# Shaping a minibinder for a Sphingomonas head-tail adaptor protein

The target is a head-tail adaptor protein from Sphingomonas, or possibly one domain of it: MVGSFRFYPNRTIVSGLTGRTVATKAYATNNAVSVAGWAAGALSTLRVGQWLTIGAQLLRITEAAAVADANGRVTVRFEPALRADFAAGTAVEFARPFGVFRLATTDSPAYTLDPDRIADFGTIEAREVV

The starting design is a 92-residue minibinder: SRFDELLKKLPEDVQEMFQNMKDQLLALAPNFVDSQGNPIQSAVDANKAQIESEAAFYLAELDSEEEKRNLRELRDALIEELEEMVEAASSQ

Computed backbone of the complex, before any changes:
């Protein structure tokens, strides 16, 4: 039996953004969210291929506004689609994005593995836990 | 340019972030001035603050004092380029 673990993508493109939150409620199956926390008119620093986390779901940016709007918000599009609803105020993690995964044998975690310590084990099949 | 020379002295993830910020600033430079050609100082200041914030993040991540010095110089070079973009837009 294998438990769940956090996976922090190595060599990911990230931003040093903190304090970002879901601006308006986001729904499962959506591929976009409005994110708050910028000053109005500030560059977003976001780019295609960058990782982020909402809840425990790891997401990859497919499109993001280059500039925050008048309310300090940036619309971010990503893949895969959200697997849960997220209330306004839910944290959006850009600086240390992660996902929670399990090996393809169980969803009953007894521990969390550090993904950075799995390097050089050959091919490992994992499924994101949401 | 000074920005380009400094960029090459830093880890690849830092290079990609600062190049991305420069590209975003270049695309948005016309928005730093009003219809009269005057700088919109709140927009300029917000972007300086964003550059400072990203630099602070990477400064905390770097171990080498030489790399930290290079990053501070890169931060300052990008802020200088922002100021040059504003001046160029104001002269239109």
């Amino acid at each position: 039996m294998v438990g769940s673990f956090r996976f922090y993508p190595n060599r990911t493109i990230v931003s040093g953004l903190t304090g970002r939150t879901v601006a308006t409620k986001a729904y499962a199956t959506n591929n976009a969210v409005s994110v708050a926390g910028w000053a109005a008119g500030a560059l977003s620093t976001l780019r295609v291929g960058q990782w982020l986390t909402i809840g425990a779901q790891l997401l990859r940016i497919t499109e993001a506004a280059a500039v925050a709007d008048a309310n300090g918000r940036v619309t971010v599009r990503f893949e895969p689609a959200l697997r849960a609803d997220f209330a306004a105020g839910t944290a959006v993690e850009f600086a240390r994005p992660f996902g929670v995964f399990r090996l393809a044998t169980t969803d009953s975690p007894a521990y969390t593995l550090d993904p950075d310590r799995i390097a050089d084990f050959g091919t490992i099949e994992a499924r994101e836990v949401v | 340019s000074r920005f380009d020379e400094l960029l090459k002295k830093l880890p690849e993830d830092v290079q990609e972030m600062f190049q991305n910020m420069k590209d975003q600033l270049l695309a948005l430079a016309p928005n730093f001035v009003d219809s009269q050609g005057n700088p919109i100082q709140s927009a300029v200041d917000a972007n300086k603050a964003q550059i400072e914030s990203e630099a602070a993040f990477y400064l905390a991540e770097l171990d080498s004092e030489e790399e930290k010095r290079n990053l501070r110089e890169l931060r300052d070079a990008l802020i200088e380029e922002l100021e040059e973009m504003v001046e160029a837009a104001s002269s239109q």

The site consists mostly of target loops. One stretch includes Val14, Ser15 and Gly16, another runs from Gly41 through Leu43 and Thr45 to Arg47, and a third supplies Ala66 and Val67. Together they offer nonpolar side chains and exposed backbone to helices 2 and 3 of the binder.

All structures and binding outcomes here are computed, and none has been tested by experiment. Each step makes one or two substitutions in the working design, the best one so far, and is judged against it.

## The binder's glutamates and their surroundings

Step 1 is E16R, a charge reversal on helix 2, where binder Glu16 only grazes target Arg47. Does this variant bind more tightly than the starting design?

Prediction: No, less tightly. Arg16 also just brushes target Arg47, and binder Glu54 stops packing against target Gly16. Repulsion between the arginines is a plausible cause, though so faint a contact is thin evidence.

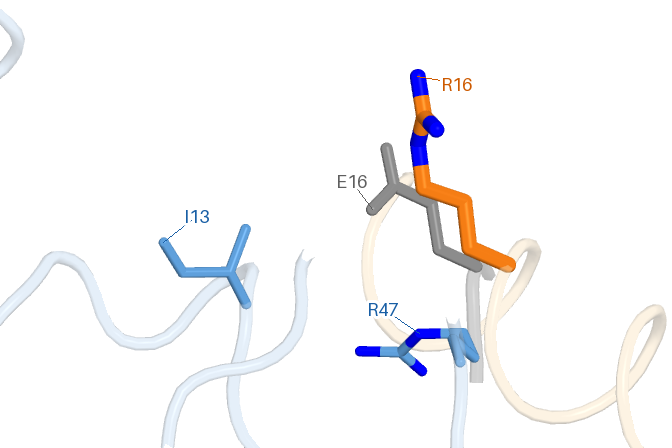
E16R beside target Ile13 and Arg47, with the old side chain in gray, the new one in orange and target residues in blue. These views use one predicted model apiece and draw its polar contacts as dashes; a bond that most other predictions lack is treated as absent in the text.

Step 2 is E54D, on helix 3. Binder Glu54 lies against target Gly16 and Thr45, hydrogen bonding to Thr45 and to the Gly16 backbone. How should this variant rank against the working design?

Prediction: Far below it. No reliable bound arrangement emerges. Aspartate keeps the charge but is one carbon shorter, which suggests that this position depends on reaching its hydrogen-bond partners.

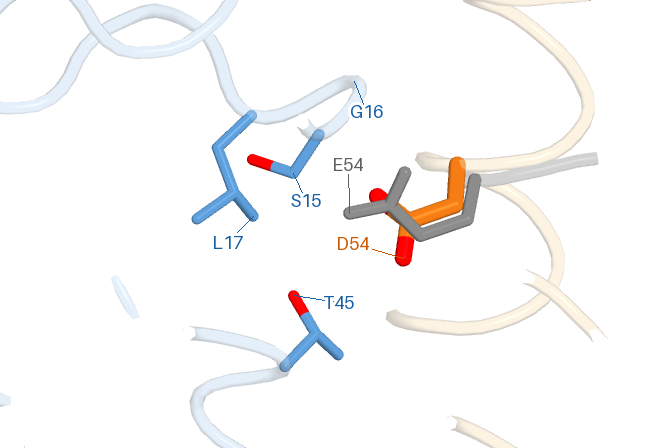
E54D with target Ser15, Gly16, Leu17 and Thr45.

Step 3 combines M21I and E54V. Binder Met21, on helix 2, rests on target Leu43 and Thr45, while Glu54 links target Gly16 and Thr45. Is the pair likely to hurt the interaction?

Prediction: Yes, it likely does. Ile21 holds only target Thr45, and Val54 makes no hydrogen bonds to the target, merely skimming Leu17 and Thr45. Binder Asn47 and Gln50 also lose their packing against target Leu43. Both branched replacements may be too short, but their effects cannot be separated.

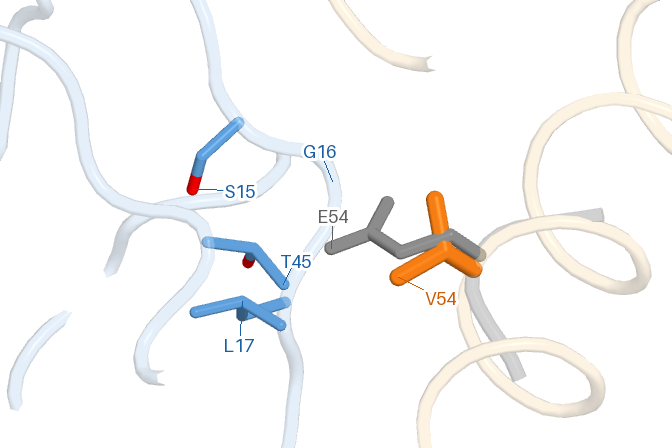
E54V with target Ser15, Gly16, Leu17 and Thr45.

## Helix 2 along the target's Leu43 loop

Step 4 is M21Q alone, replacing the methionine that covers target Leu43 and Thr45. Is this a better binder than the working design?

Prediction: No, a much poorer one, with no dependable placement on the target. Glutamine is about as long as methionine, so the likely problem is a polar amide where the target presents a nonpolar surface.

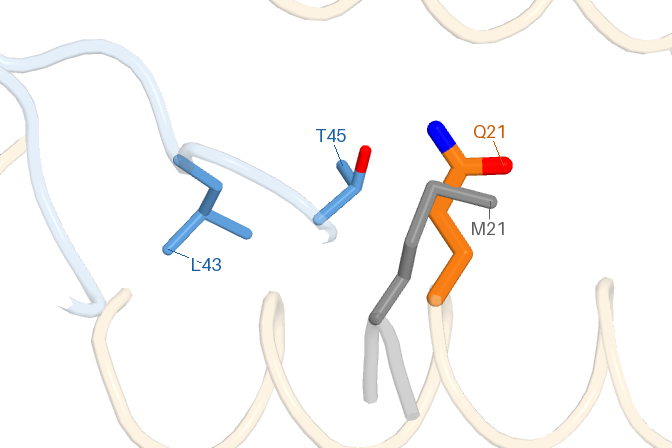
M21Q with target Leu43 and Thr45.

Step 5 is N20L. Binder Asn20 hydrogen bonds to the backbone of target Thr45 and leans on Arg47. Would the substitution be worth keeping?

Prediction: Yes, binding improves. Leu20 gives up the hydrogen bond but packs against both target Thr45 and Arg47, and binder Glu16 gains contact with target Ile13. Threonine and arginine have nonpolar portions, and covering these may be worth more than a hydrogen bond that competes with water. N20L joins the working design.

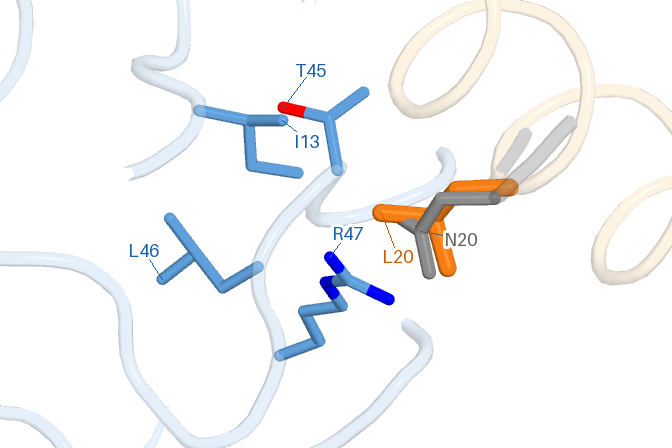
N20L with target Ile13, Thr45, Leu46 and Arg47.

Step 6 is Q24S. In the updated design, binder Gln24 touches target Leu43 and hydrogen bonds to the Thr45 backbone. Is serine bad news for binding?

Prediction: Yes, it is. Ser24 still meets target Leu43 but loses the hydrogen bond. Although binder Ala46 picks up target Ala42, contacts with target Ile13, Val14 and Ser15 are lost. Serine may fill too little space here, letting the binder shift.

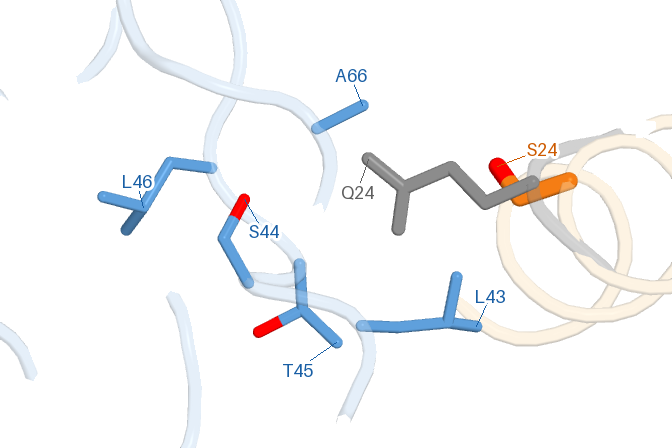
Q24S with target Leu43, Ser44, Thr45, Leu46 and Ala66.

## The flanks, near target Val14 and Val67

Step 7 pairs E16Q with F57D. Binder Glu16 now contacts target Ile13 and forms a salt bridge with Arg47. Binder Phe57, on helix 3, lies across target Val14, Gly16 and Ala95. Does this variant bind more tightly?

Prediction: No, far less tightly, and its position on the target is uncertain. The pair removes a salt-bridging charge and trades a broad ring for a small carboxylate on a nonpolar patch. Either could contribute.

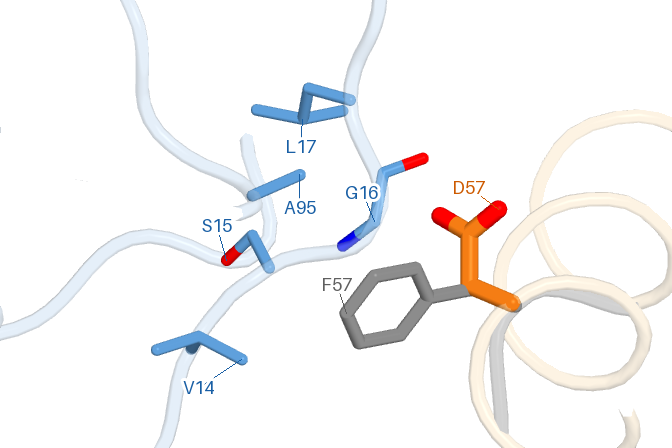
F57D, overlaid on the earlier design's pose, with target Val14, Gly16 and Ala95.

Step 8 combines E54D and F57Y. Binder Glu54 touches target Ser15 and hydrogen bonds to Gly16 and Thr45, next to the patch covered by binder Phe57. Where should this variant rank?

Prediction: Far below the working design, with no convincing complex. E54D did similar damage alone, so it is the likelier cause, and this step says little about tyrosine.

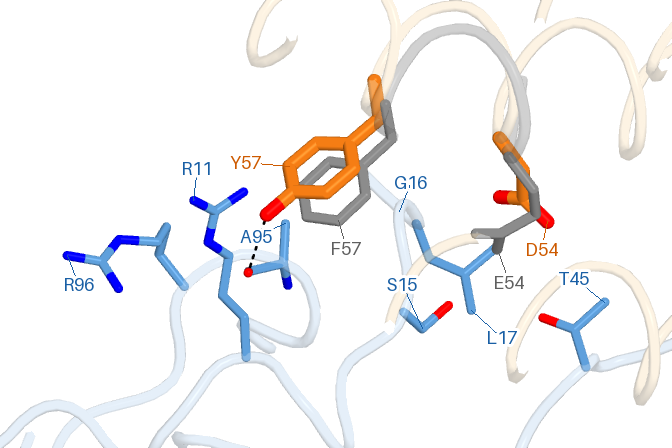
F57Y and E54D with target residues including Ser15, Gly16, Thr45 and Ala95.

Step 9 makes L25E and L28N on helix 2. Both binder leucines touch target Leu43, and Leu28 also reaches target Val67. Are these substitutions likely to hurt?

Prediction: Yes, badly. Glu25 and Asn28 keep the same partners, while contacts elsewhere shuffle: binder Phe32 gains target Leu43, for example, and binder Met17 and Gln50 lose target Thr45. Pressing polar groups against a leucine probably costs them their water without compensation, though neither substitution is tested alone.

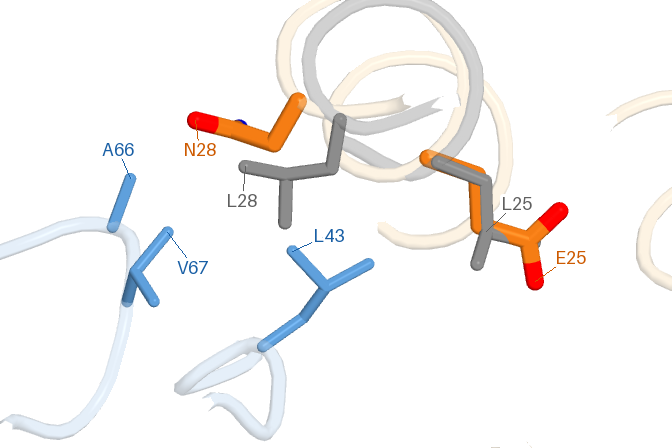
L28N and L25E with target Leu43, Ala66 and Val67.

Step 10 makes N47W and F57R on helix 3. Binder Asn47 hydrogen bonds to the backbone of target Leu43, and binder Phe57 covers target Val14, Gly16 and Ala95. Is this version the better binder?

Prediction: No, it is far poorer, and no trustworthy bound structure appears. Tryptophan may be too bulky for the asparagine's place, and arginine may suit the nonpolar patch poorly, but there are no contacts to check either idea.

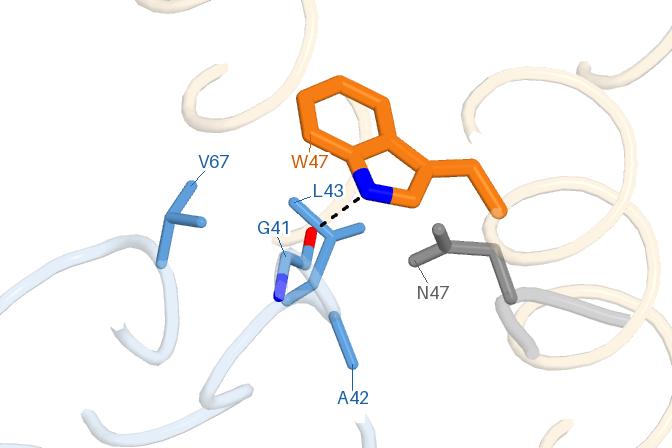
N47W with target Gly41, Ala42, Leu43 and Val67.

Step 11 pairs L28Q with S53E. Binder Leu28 sits against target Leu43 and Val67, while Ser53, on helix 3, scarcely reaches target Gly16. Would this pair be worth keeping?

Prediction: Yes, binding improves greatly. Glu53 packs against target Leu17, hydrogen bonds to the Thr18 backbone and forms a salt bridge with Arg20. Gln28 keeps only target Val67. Binder Gln50 also gains a hydrogen bond to target Arg20, and binder Ala46 meets target Ala42. The glutamate's reach and charge offer an appealing explanation, but the pair shares the credit. Both join N20L in the working design.

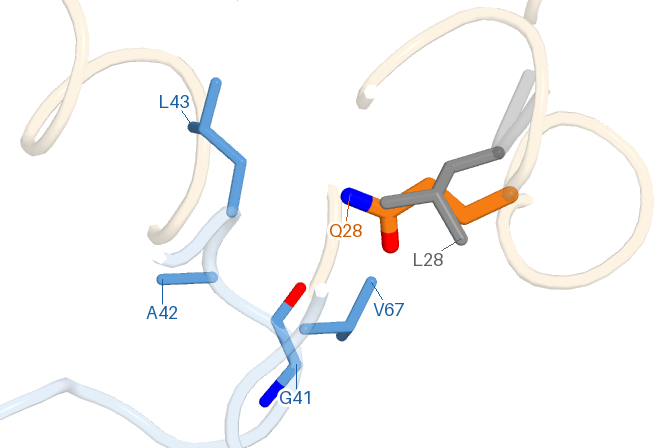
L28Q with target Gly41, Ala42, Leu43 and Val67.

Step 12 is F57Y alone, adding a hydroxyl to the ring that spans target Val14, Gly16 and Ala95. Is that bad news for binding?

Prediction: No, neither good nor bad. Tyr57 preserves the packing and adds a hydrogen bond to the backbone of target Ala95. That bond may only repay the cost of taking the hydroxyl out of water. The working design keeps Phe57.

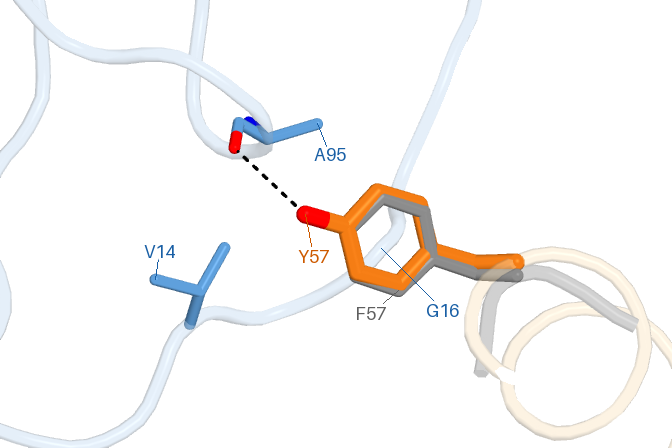
F57Y with target Val14, Gly16 and Ala95.

Step 13 combines F57Y, on the same patch, with D63E. Binder Asp63 sits in a loop and has no lasting contact with the target. Does this variant bind more tightly?

Prediction: No, about as tightly. Tyr57 again bonds to the backbone of target Ala95, and Glu63 stays unengaged, so the loop substitution appears to add nothing. Neither is carried forward.

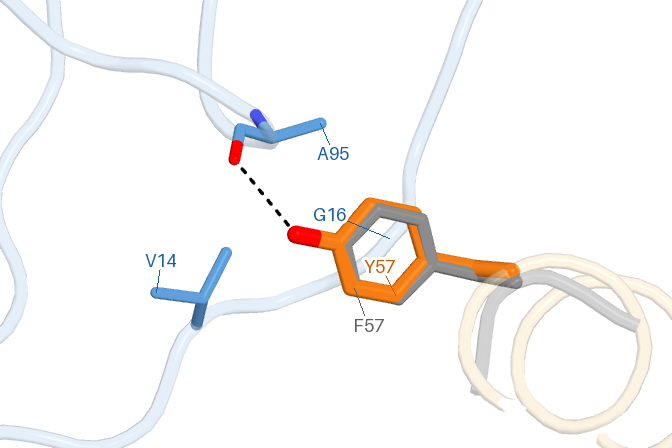
F57Y beside target Val14, Gly16 and Ala95.

## Both helices around target Thr45

Step 14 tries M21Q in the current working design, where binder Met21 still rests on target Leu43 and Thr45. How should it rank here?

Prediction: Far below the working design. Gln21 retains target Thr45 but loses Leu43, and binder Leu20 and Gln24 shed contacts too. Gains elsewhere, including a salt bridge from binder Glu61 to target Arg11, do not make up the difference. Position 21 again seems to need a nonpolar side chain that reaches target Leu43.

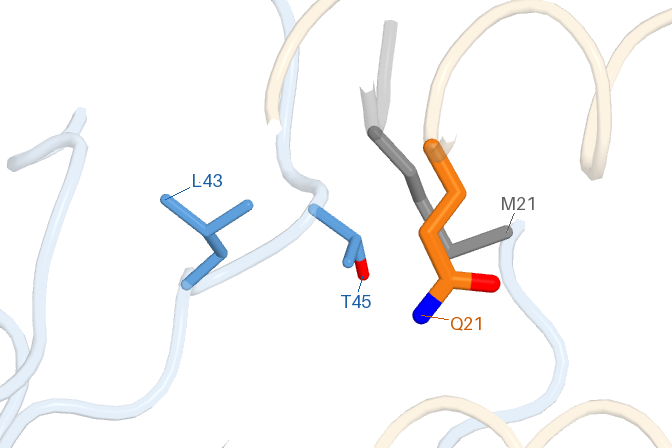
M21Q beside target Leu43 and Thr45.

Step 15 is L20Y, replacing the leucine that lies against target Thr45 and Arg47. Is it likely to hurt the interaction?

Prediction: No, binding probably stays about the same. Tyr20 keeps both partners and hydrogen bonds to the backbone of target Leu46. However, binder Glu16 loses its salt bridge, and binder Gln24 loses hydrogen bonds to target Ser44 and Thr45. The gains and losses may cancel, and Leu20 stays.

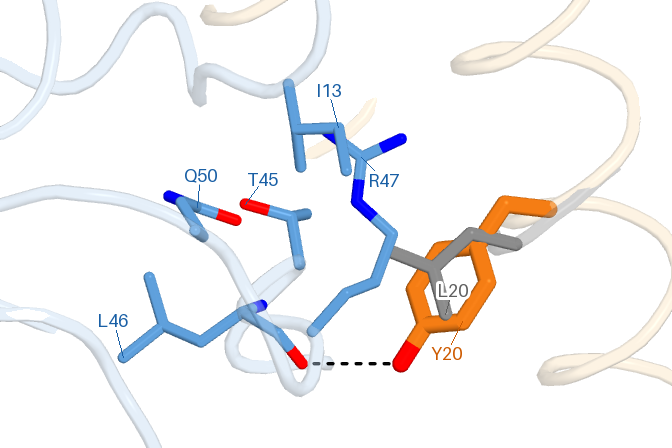
L20Y with target Ile13, Thr45, Leu46, Arg47 and Gln50.

Step 16 pairs E54D with S91H. Binder Glu54 still engages target Ser15, Gly16 and Thr45, whereas Ser91, on helix 4, has no regular target partner. Is this a better binder?

Prediction: No, a much poorer one. Asp54 only brushes target Gly16, Leu17 and Thr45, without the hydrogen bonds, and His91 remains off the interface. As in step 2, the shortened acid is the probable cause.

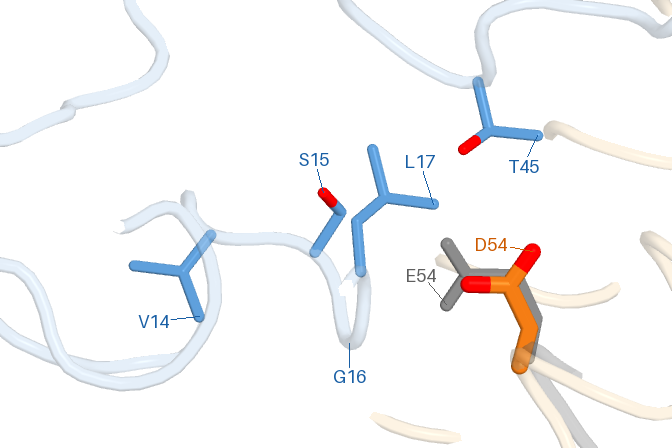
E54D with target Val14, Ser15, Gly16, Leu17 and Thr45.

Step 17 is Q50S, on helix 3. Binder Gln50 hydrogen bonds to target Arg20 while touching Leu43 and Thr45. Would serine be worth keeping?

Prediction: No, binding declines. Ser50 stays against target Leu43 and bonds to its backbone, but loses Arg20 and Thr45. A new salt bridge between binder Glu61 and target Arg11 does not rescue it. Glutamine's length probably lets it tie together separate stretches of the target.

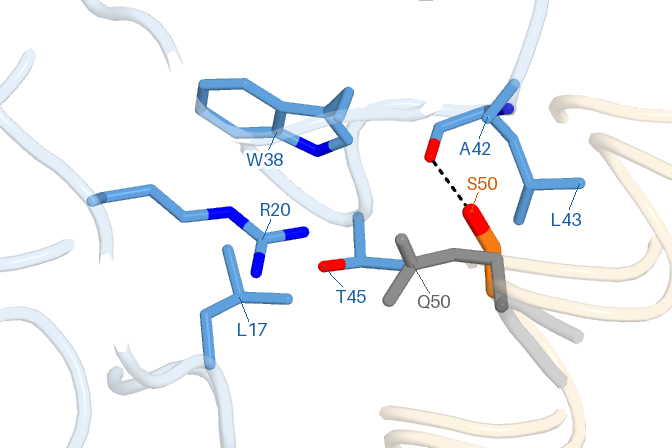
Q50S with target residues including Arg20, Leu43 and Thr45.

Step 18 combines E16D and Q24N, each one carbon shorter. Binder Glu16 contacts target Ile13 and pairs with Arg47. Binder Gln24 touches target Leu43 and Ala66, hydrogen bonding to Ser44 and the backbones of Thr45 and Leu46. Is this pair bad news?

Prediction: No, it is roughly neutral. Yet Asp16 only grazes target Arg47, and Asn24 keeps only target Leu43. The contacts do not explain this tolerance, although it hints that the lost polar bonds contribute little overall. Neither substitution is adopted.

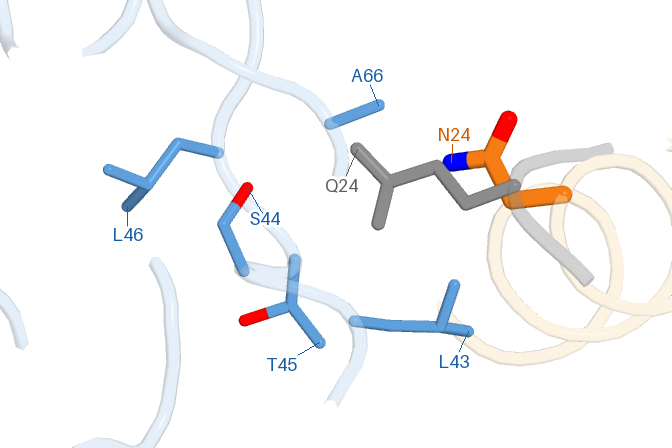
Q24N with target Leu43, Ser44, Thr45, Leu46 and Ala66.

## The whole interface

The best design carries N20L, L28Q and S53E. Its interface is modeled with confidence, and it is predicted to bind far better than the starting design.

Its sequence is: SRFDELLKKLPEDVQEMFQLMKDQLLAQAPNFVDSQGNPIQSAVDANKAQIEEEAAFYLAELDSEEEKRNLRELRDALIEELEEMVEAASSQ

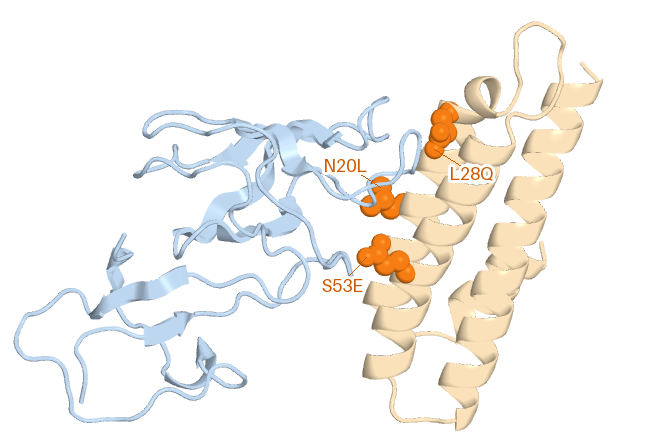
The final complex, with the target in pale blue, the binder in pale orange and side chains that differ from the start as orange spheres.

On helix 2, the predictions favor nonpolar cover for the target's Leu43 loop: methionine at binder position 21, leucine or tyrosine at 20, and probably leucine at 25. Position 24 does better with glutamine than serine, and tolerates asparagine alongside E16D. Position 16, near target Arg47, does better with glutamate than arginine.

On helix 3, they favor polar side chains with reach. Binder Glu54 spans target Gly16 and Thr45, binder Gln50 links target Arg20 to the Leu43 loop, and binder Glu53, introduced together with Gln28, engages target Leu17, Thr18 and Arg20. Phenylalanine and tyrosine serve about equally at position 57, over target Val14, Gly16 and Ala95.

The predictions argue against shortening binder Glu54 or Gln50, or making Met21 polar. With less certainty, since these substitutions come only in pairs, they also discourage a charge at 25 or 57 and a bulky ring in place of Asn47.